The target is a toxin from Marinicella.

Target sequence: MRTLYITQQAKAELAAIQSYSVHNYGQQQARKYLSSIRKSCQLIKANPRIGHHKVDFKEPTYAFPVENHVLYYSFDDKNIYLLAVLHQSMLPKNHLK

Starting binder sequence: MLTDEAFELYLSAVDGGFDFADLVEEIERNRRRRRGGGRSSSEIRRLRKKAQQYFEIALRILEEFPD

Computed backbone of the complex, before any changes:
């Protein structure tokens, strides 16, 4: 199983999701949201090719939808790099890199 | 960059916050149903504060963990 690394951009986006969910959702929904992100990261670690390959980036980039967000990541033989966690309404080329 | 180990620590802190928040919700649900409870308003406040502390710890892990 590959090692997951989370970029500074993805860290900031996770913090925003947590803060929004804790303050704006009921406890059950907020927990479900963050639990779904955790589960999705585990699936990607087990098989990173389950994401949708995005061909319009300089580096091979994959997308995996979770709740109302999309996990954007890249990987090599040993590592997975979580690049961003963007709301499904956002265009990734405007928010990656 | 946040490592896998630090991310699991983050998620554990978030789970801790939700555990306390779920307990508060259970206590409040039982009071609404008039089943009676031995627990006081001060206990509810204490548990809410614990939940908030765990959520704050989680955010600190995301922001301050070294490369």
């Amino acid at each position: 199983m590959r090692t997951l690394y989370i970029t500074q951009q993805a860290k900031a986006e996770l913090a925003a999701i947590q803060s929004y969910s804790v303050h704006n959702y009921g406890q059950q929904q907020a927990r479900k949201y963050l639990s779904s992100i955790r589960k999705s990261c585990q699936l990607i670690k087990a098989n990173p090719r389950i994401g949708h390959h995005k061909v319009d980036f300089k580096e091979p980039t994959y997308a995996f939808p979770v709740e109302n967000h999309v996990l954007y990541y890249s990987f090599d033989d040993k590592n997975i790099y979580l690049l961003a966690v963007l709301h499904q309404s956002m265009l990734p080329k405007n928010h990656l890199k | 960059m946040l490592t896998d180990e630090a991310f699991e620590l983050y998620l554990s802190a978030v789970d801790g916050g939700f555990d306390f928040a779920d307990l508060v919700e259970e206590i409040e649900r039982n009071r609404r149903r008039r089943r009676g409870g031995g627990r006081s308003s001060s206990e509810i406040r204490r548990l809410r504060k614990k939940a908030q502390q765990y959520f704050e710890i989680a955010l600190r892990i995301l922001e301050e963990f070294p490369d």

The structures and binding effects described here are a computer model's estimates, and none has been measured.

## Candidate 1: Phe55 to Ile

Mutating Phe55 to Ile, in the second helix of the starting binder, makes predicted binding far weaker. Phe55 rests against target Val22 and has a backbone hydrogen bond with target Gln18. With Ile, the model cannot place the binder reliably. A shorter, beta-branched side chain may fill this spot poorly and sit less comfortably in the helix.

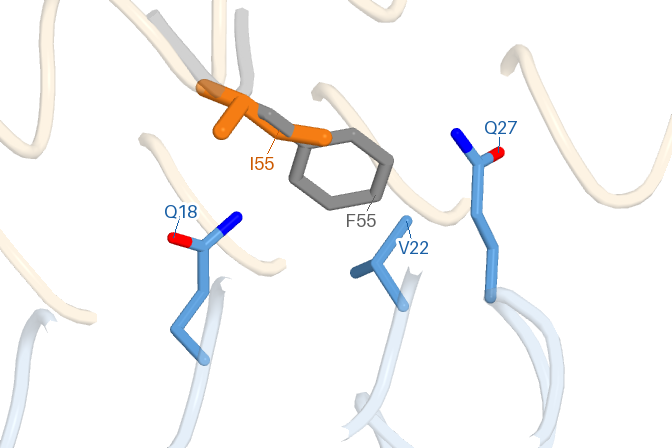
Phe55 to Ile near target Gln18, Val22 and Gln27, with the old side chain in gray, the new one in orange and target residues in blue. Only one of the repeated predictions is pictured each time, with dashes for its possible hydrogen bonds; the text counts only contacts that most of the models share.

## Candidate 2: Phe18 to Leu

Phe18 to Leu, in the binder's first helix, comes out behind in the prediction. The ring of Phe18 lies across target Ala30, Arg31 and Leu34, whereas the Leu variant has no dependable bound arrangement. Leu is still hydrophobic, so this patch probably calls for the breadth of a ring.

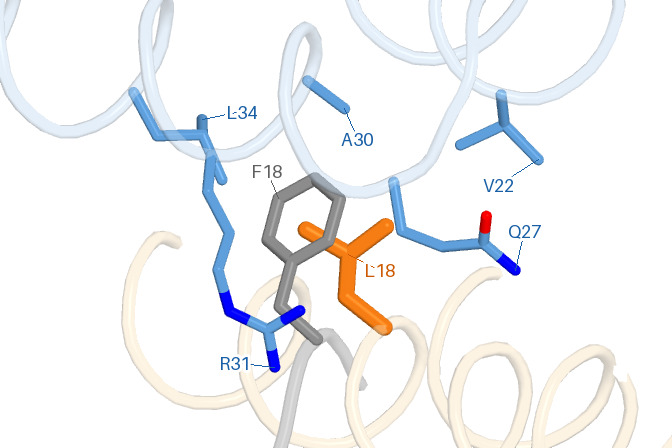
Phe18 to Leu, with target Val22, Gln27, Ala30, Arg31 and Leu34.

## Candidate 3: Leu2 to Met

In the binder's N-terminal loop, Leu2 to Met is predicted to boost binding. Both residues make a backbone-to-backbone hydrogen bond with target Ile6 and pack against target Ile6 and Lys11. The contacts therefore don't explain the gain, though flexible, unbranched Met may fit more easily. This design becomes the parent, the one that new mutations are made on and compared with.

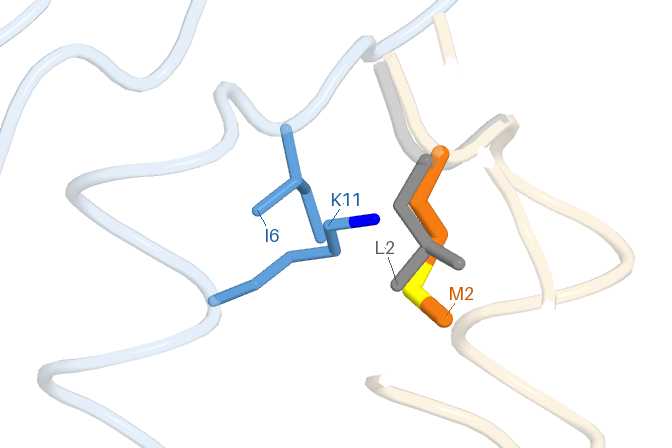
Leu2 to Met beside target Ile6 and Lys11.

## Candidate 4: Phe55 to Leu

The calculation disfavors Phe55 to Leu. Leu keeps the backbone hydrogen bond with target Gln18 and the packing on target Val22, and binder Phe18 even picks up contacts with target Val22 and Gln27. Since both Leu and Ile fall short of Phe, the larger aromatic surface seems to matter here.

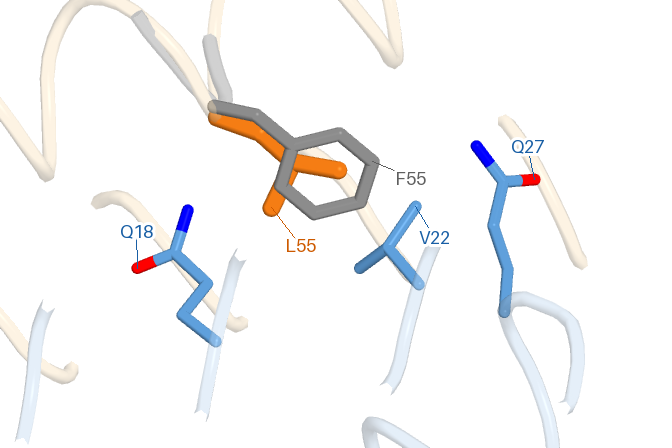
Phe55 to Leu, with target Gln18, Val22 and Gln27.

## Candidate 5: Val14 to Ser

With Val14 to Ser in the binder's first helix, predicted binding is weaker. Either side chain only grazes target Gln18 and Leu34, and the differences appear elsewhere. Binder Asp4 loses a hydrogen bond to the target Leu4 backbone and its packing on target Lys45. Binder Phe55 loses its hydrogen bond with target Gln18, while binder Phe18 gains a contact with target Gln27. Val may help seat the binder in a way that small, polar Ser cannot.

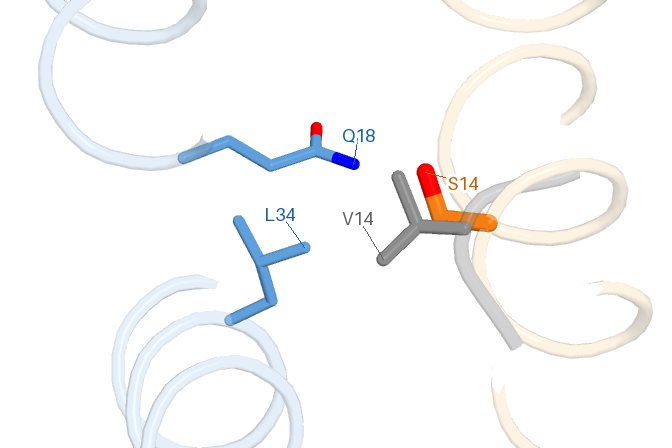
Val14 to Ser near target Gln18 and Leu34.

## Candidate 6: Leu11 to Phe

Leu11 to Phe, also in the first helix, comes out ahead in the prediction. Target Arg38 is the packing partner both before and after. A flat ring may cover the long Arg side chain better, perhaps with some attraction to its positive charge. Phe11 joins Met2 in the parent.

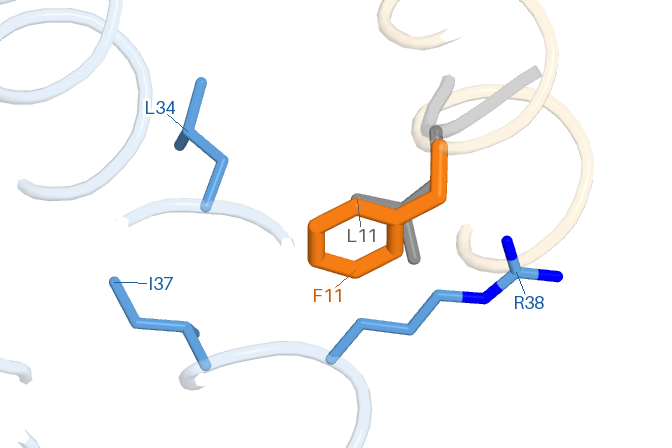
Leu11 to Phe, with target Leu34, Ile37 and Arg38.

## Candidate 7: Asp4 to Glu and Pro66 to Asp

Predicted binding is stronger when Asp4 to Glu, at the start of the binder's first helix, is combined with Pro66 to Asp in its C-terminal loop. Like Asp, Glu4 pairs its backbone with target Leu4, packs on that residue and on target Lys45, and forms a salt bridge with Lys45. Its longer side chain also hydrogen bonds to the Leu4 backbone.

At the other end, Pro66 only brushes target Gln8 and Lys11, while Asp66 makes a salt bridge with Lys11. Binder Thr3 gives up its packing on target Tyr5. Either mutation could account for the gain, and both are carried forward.

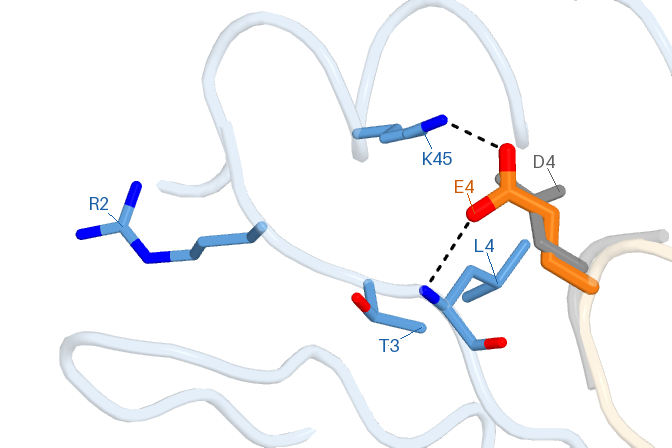
Asp4 to Glu, with target Arg2, Thr3, Leu4 and Lys45.

## Candidate 8: Asp67 to Asn

Asp67 to Asn, at the binder's C-terminus, leaves predicted binding about the same. Neither residue has a lasting contact with the target, so removing the side-chain charge apparently costs little. The parent keeps Asp67.

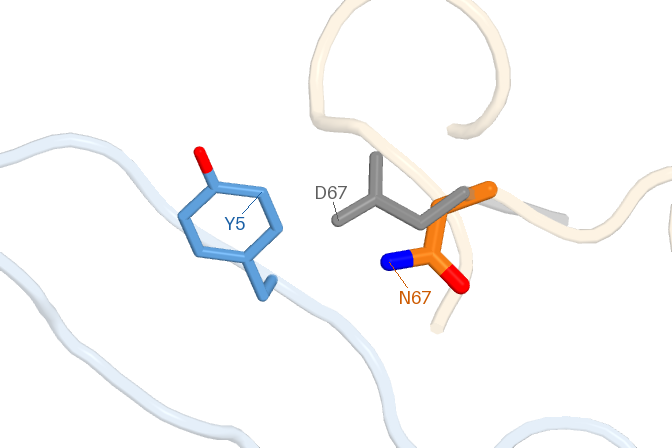
Asp67 to Asn near target Tyr5.

## Candidate 9: Leu62 to Phe and Asp67 to Asn

Pairing Leu62 to Phe, in the binder's second helix, with Asp67 to Asn is predicted to diminish binding. Asn67 again stays clear of the target and was neutral alone, which points to Phe62. Leu62 packs on target Leu14 and Ala15 and has a backbone hydrogen bond with target Lys11. Phe keeps all this and adds packing on Lys11, but binder Tyr10 loses touch with target Leu14. The ring may be crowding its neighbors.

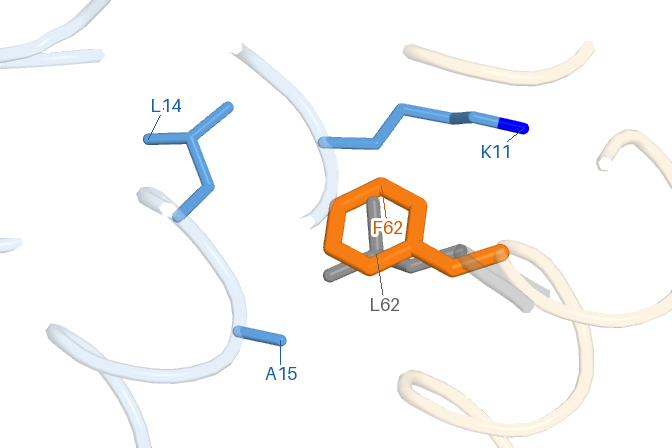
Leu62 to Phe, with target Lys11, Leu14 and Ala15.

## Candidate 10: Thr3 to Pro

The calculation is essentially indifferent to Thr3 to Pro in the binder's N-terminal loop. Thr only skims target Leu4, Tyr5 and Ile6, and Pro skims Leu4 and Tyr5. The loop seems to tolerate the more rigid residue without profiting from it, and Thr3 stays.

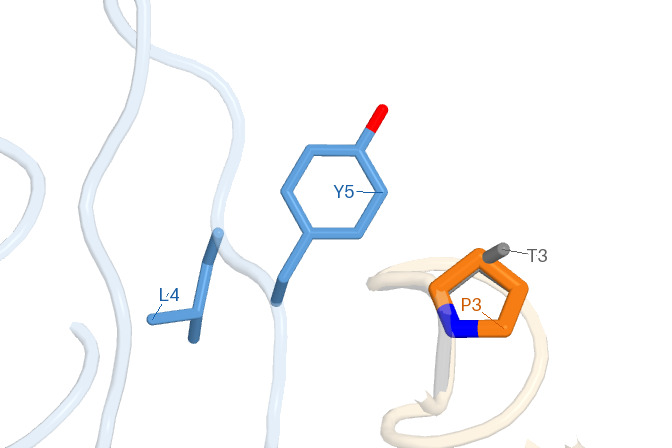
Thr3 to Pro beside target Leu4 and Tyr5.

## Candidate 11: Glu5 to Arg

Glu5 to Arg, in the binder's first helix, comes out level with the parent in the prediction. Neither side chain engages the target consistently, which is probably why even a charge reversal has so little effect. The mutation is not kept.

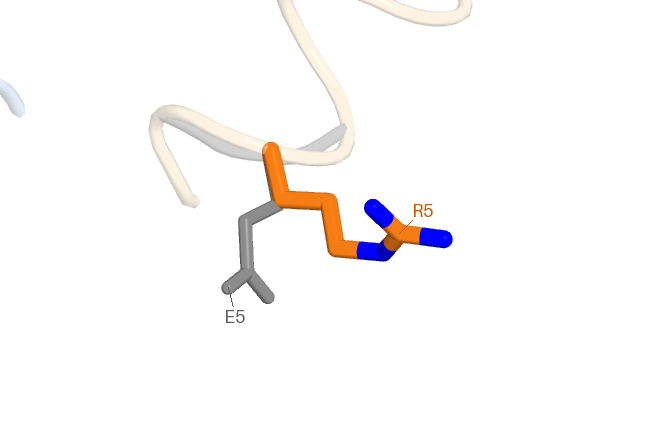
Glu5 to Arg, with no target residue close enough to draw.

## Candidate 12: Met2 to Val

Met2 to Val is strongly disfavored by the calculation. Val retains the backbone pairing with target Ile6 and the packing on target Ile6 and Lys11. Elsewhere, binder Leu62 trades its backbone hydrogen bond with that lysine for a packing contact, and binder Asp66 gains a hydrogen bond to target Gln8. These shifts hardly explain so large a drop. Still, the order of Met over Leu, and Met far over Val, suggests that this position needs reach and flexibility.

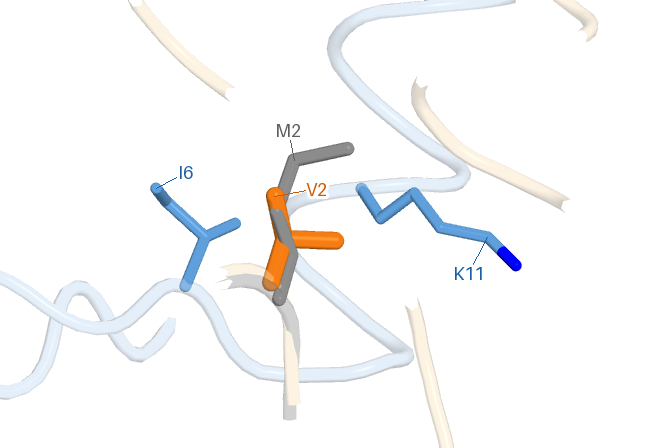
Met2 to Val beside target Ile6 and Lys11.

## Candidate 13: Phe65 to Tyr

Predicted binding barely moves with Phe65 to Tyr in the binder's C-terminal loop. This position meets target Lys11 through a backbone hydrogen bond, which both residues make. The added hydroxyl finds no partner on the target, and the parent keeps Phe65.

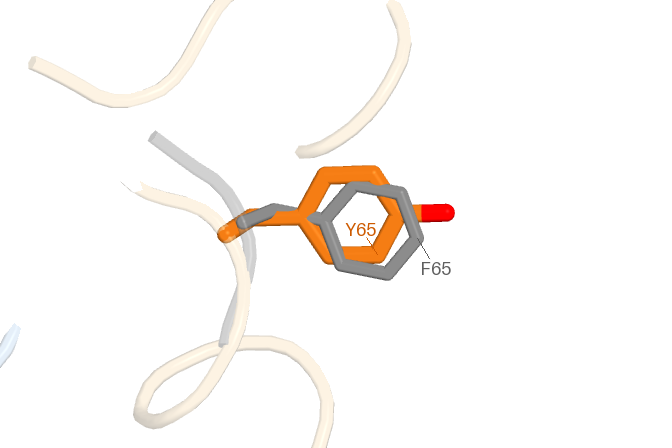
Phe65 to Tyr, with no target residue near enough to be shown.

## Candidate 14: Leu62 to Arg

Leu62 to Arg falls far behind in the prediction, and the model no longer settles on a trustworthy complex. The mutation puts a long, charged side chain where Leu covers the nonpolar target residues Leu14 and Ala15. Burying that charge is likely costly, and nearby target Lys11 may repel it too.

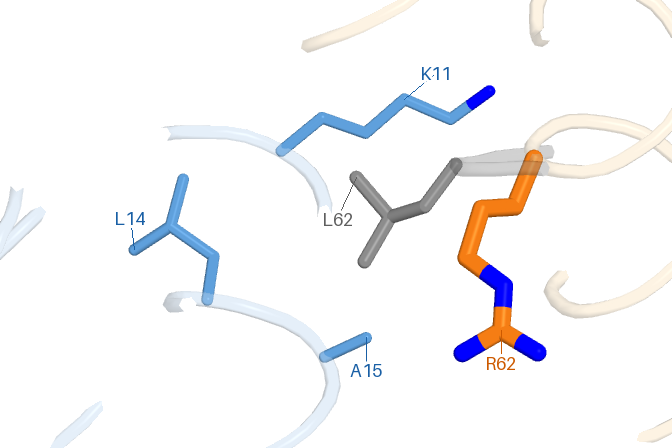
Leu62 to Arg, with target Lys11, Leu14 and Ala15.

## Candidate 15: Glu4 to Asp and Leu62 to Pro

Together, Glu4 to Asp and Leu62 to Pro are predicted to diminish binding sharply. The binding geometry becomes too uncertain to say what remains of Glu4's contacts with target Leu4 and Lys45, or Leu62's with target Lys11, Leu14 and Ala15. Pro is the likelier cause, because it disrupts helices and earlier designs dock with Asp4, but this candidate cannot separate the two mutations.

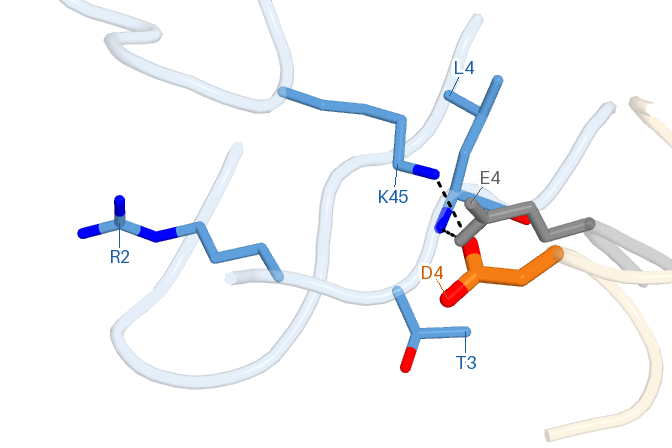
Glu4 to Asp, with target Arg2, Thr3, Leu4 and Lys45.

## Candidate 16: Leu59 to Thr

Predicted binding weakens with Leu59 to Thr in the binder's second helix. Leu packs against target Ala15 and Gln18. Thr replaces that packing with a hydrogen bond to Gln18, and binder Asp66 gains one to target Gln8. The new polar contacts apparently do not make up for the lost hydrophobic cover.

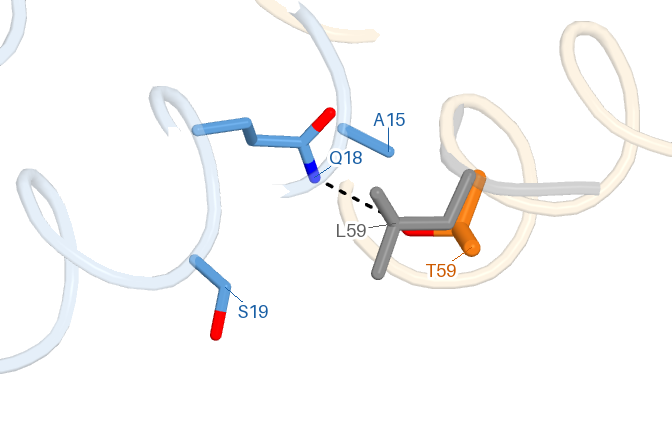
Leu59 to Thr, with target Ala15, Gln18 and Ser19.

## Candidate 17: Phe7 to Ile

In the binder's first helix, Phe7 to Ile is disfavored by the calculation. Phe7 spans a hydrophobic patch made of target Leu4, Ile6, Leu14 and Cys41. Ile still touches Leu4 and Ile6 but no longer reaches Leu14 or Cys41, so it probably leaves the site partly unfilled.

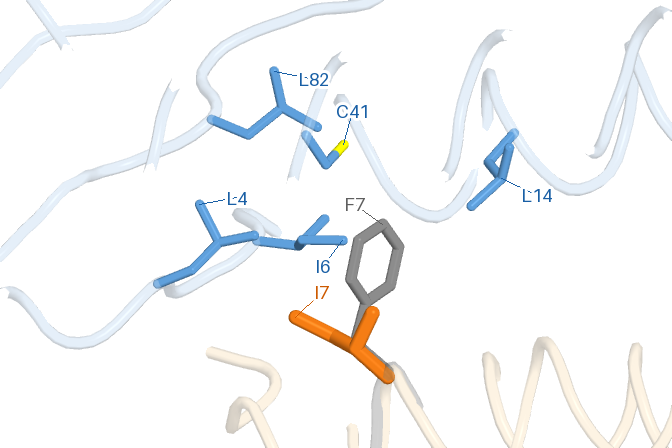
Phe7 to Ile among target Leu4, Ile6, Leu14, Cys41 and Leu82.

## Candidate 18: Met1 to Thr and Ala21 to Tyr

Combining Met1 to Thr at the binder's N-terminus with Ala21 to Tyr in its first helix makes no real difference to predicted binding. Met1 packs on target Tyr5, Ile6, Thr7 and Tyr81, whereas Thr only brushes the first three. Tyr21 packs on target Gln27, as Ala does, but loses the backbone hydrogen bond with it. Both mutations could be minor, or their effects could cancel. Neither is kept.

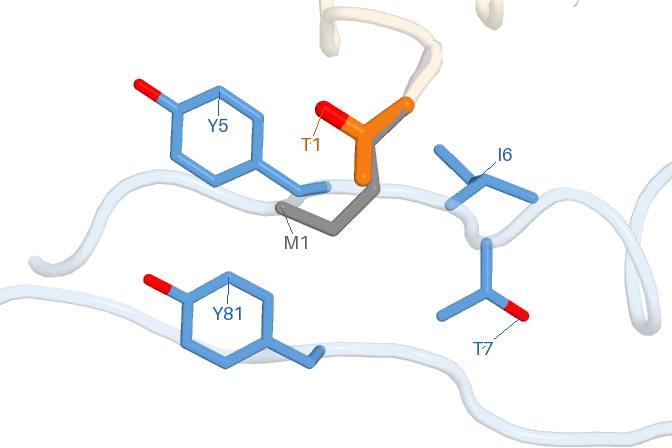
Met1 to Thr, with target Tyr5, Ile6, Thr7 and Tyr81.

## What the predictions favor for this target

The best design is candidate 7, carrying Leu2 to Met, Asp4 to Glu, Leu11 to Phe and Pro66 to Asp. Its predicted binding is far stronger than the starting binder's, and its interface is modelled with confidence.

Final binder sequence: MMTEEAFELYFSAVDGGFDFADLVEEIERNRRRRRGGGRSSSEIRRLRKKAQQYFEIALRILEEFDD

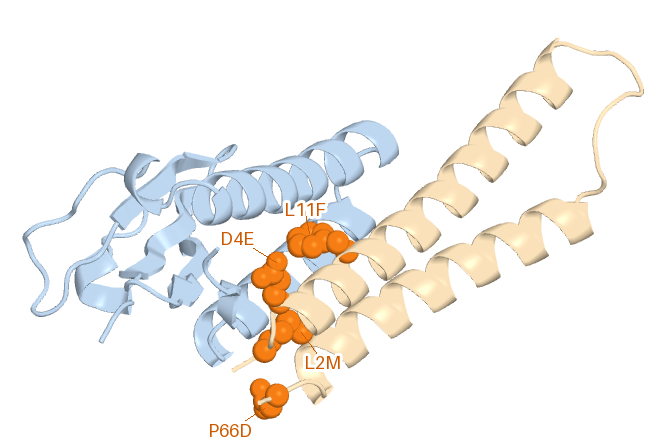
The whole final complex, with the target in pale blue, the binder in pale orange and the side chains that differ from the start as orange spheres.

The predictions favor aromatic rings at four binder positions. Phe7 fills the patch around target Leu4, Ile6, Leu14 and Cys41, Phe11 lies on target Arg38, Phe18 covers target Ala30, Arg31 and Leu34, and Phe55 meets target Val22. Around target Ala15 they favor Leu at binder positions 59 and 62. At binder position 2, whose backbone pairs with target Ile6, they prefer long, flexible Met.

The modelled interface also sets binder acids against the target's positive charges: Glu4 with Lys45, Glu8 and Asp15 with Arg38, Asp15, Asp19 and Asp22 with Arg31, and Asp66 with Lys11. Binder Tyr10 and Glu25 hydrogen bond to target Gln18 and Gln27, respectively. None of these residues was tested alone, so their individual worth is uncertain.

Binder positions 3, 5, 65 and 67 tolerate the mutations tried. The predictions argue against smaller aliphatic residues in place of the interface rings, short, branched Val at position 2, small polar residues at 14 or 59, and extra bulk, positive charge or probably proline at 62.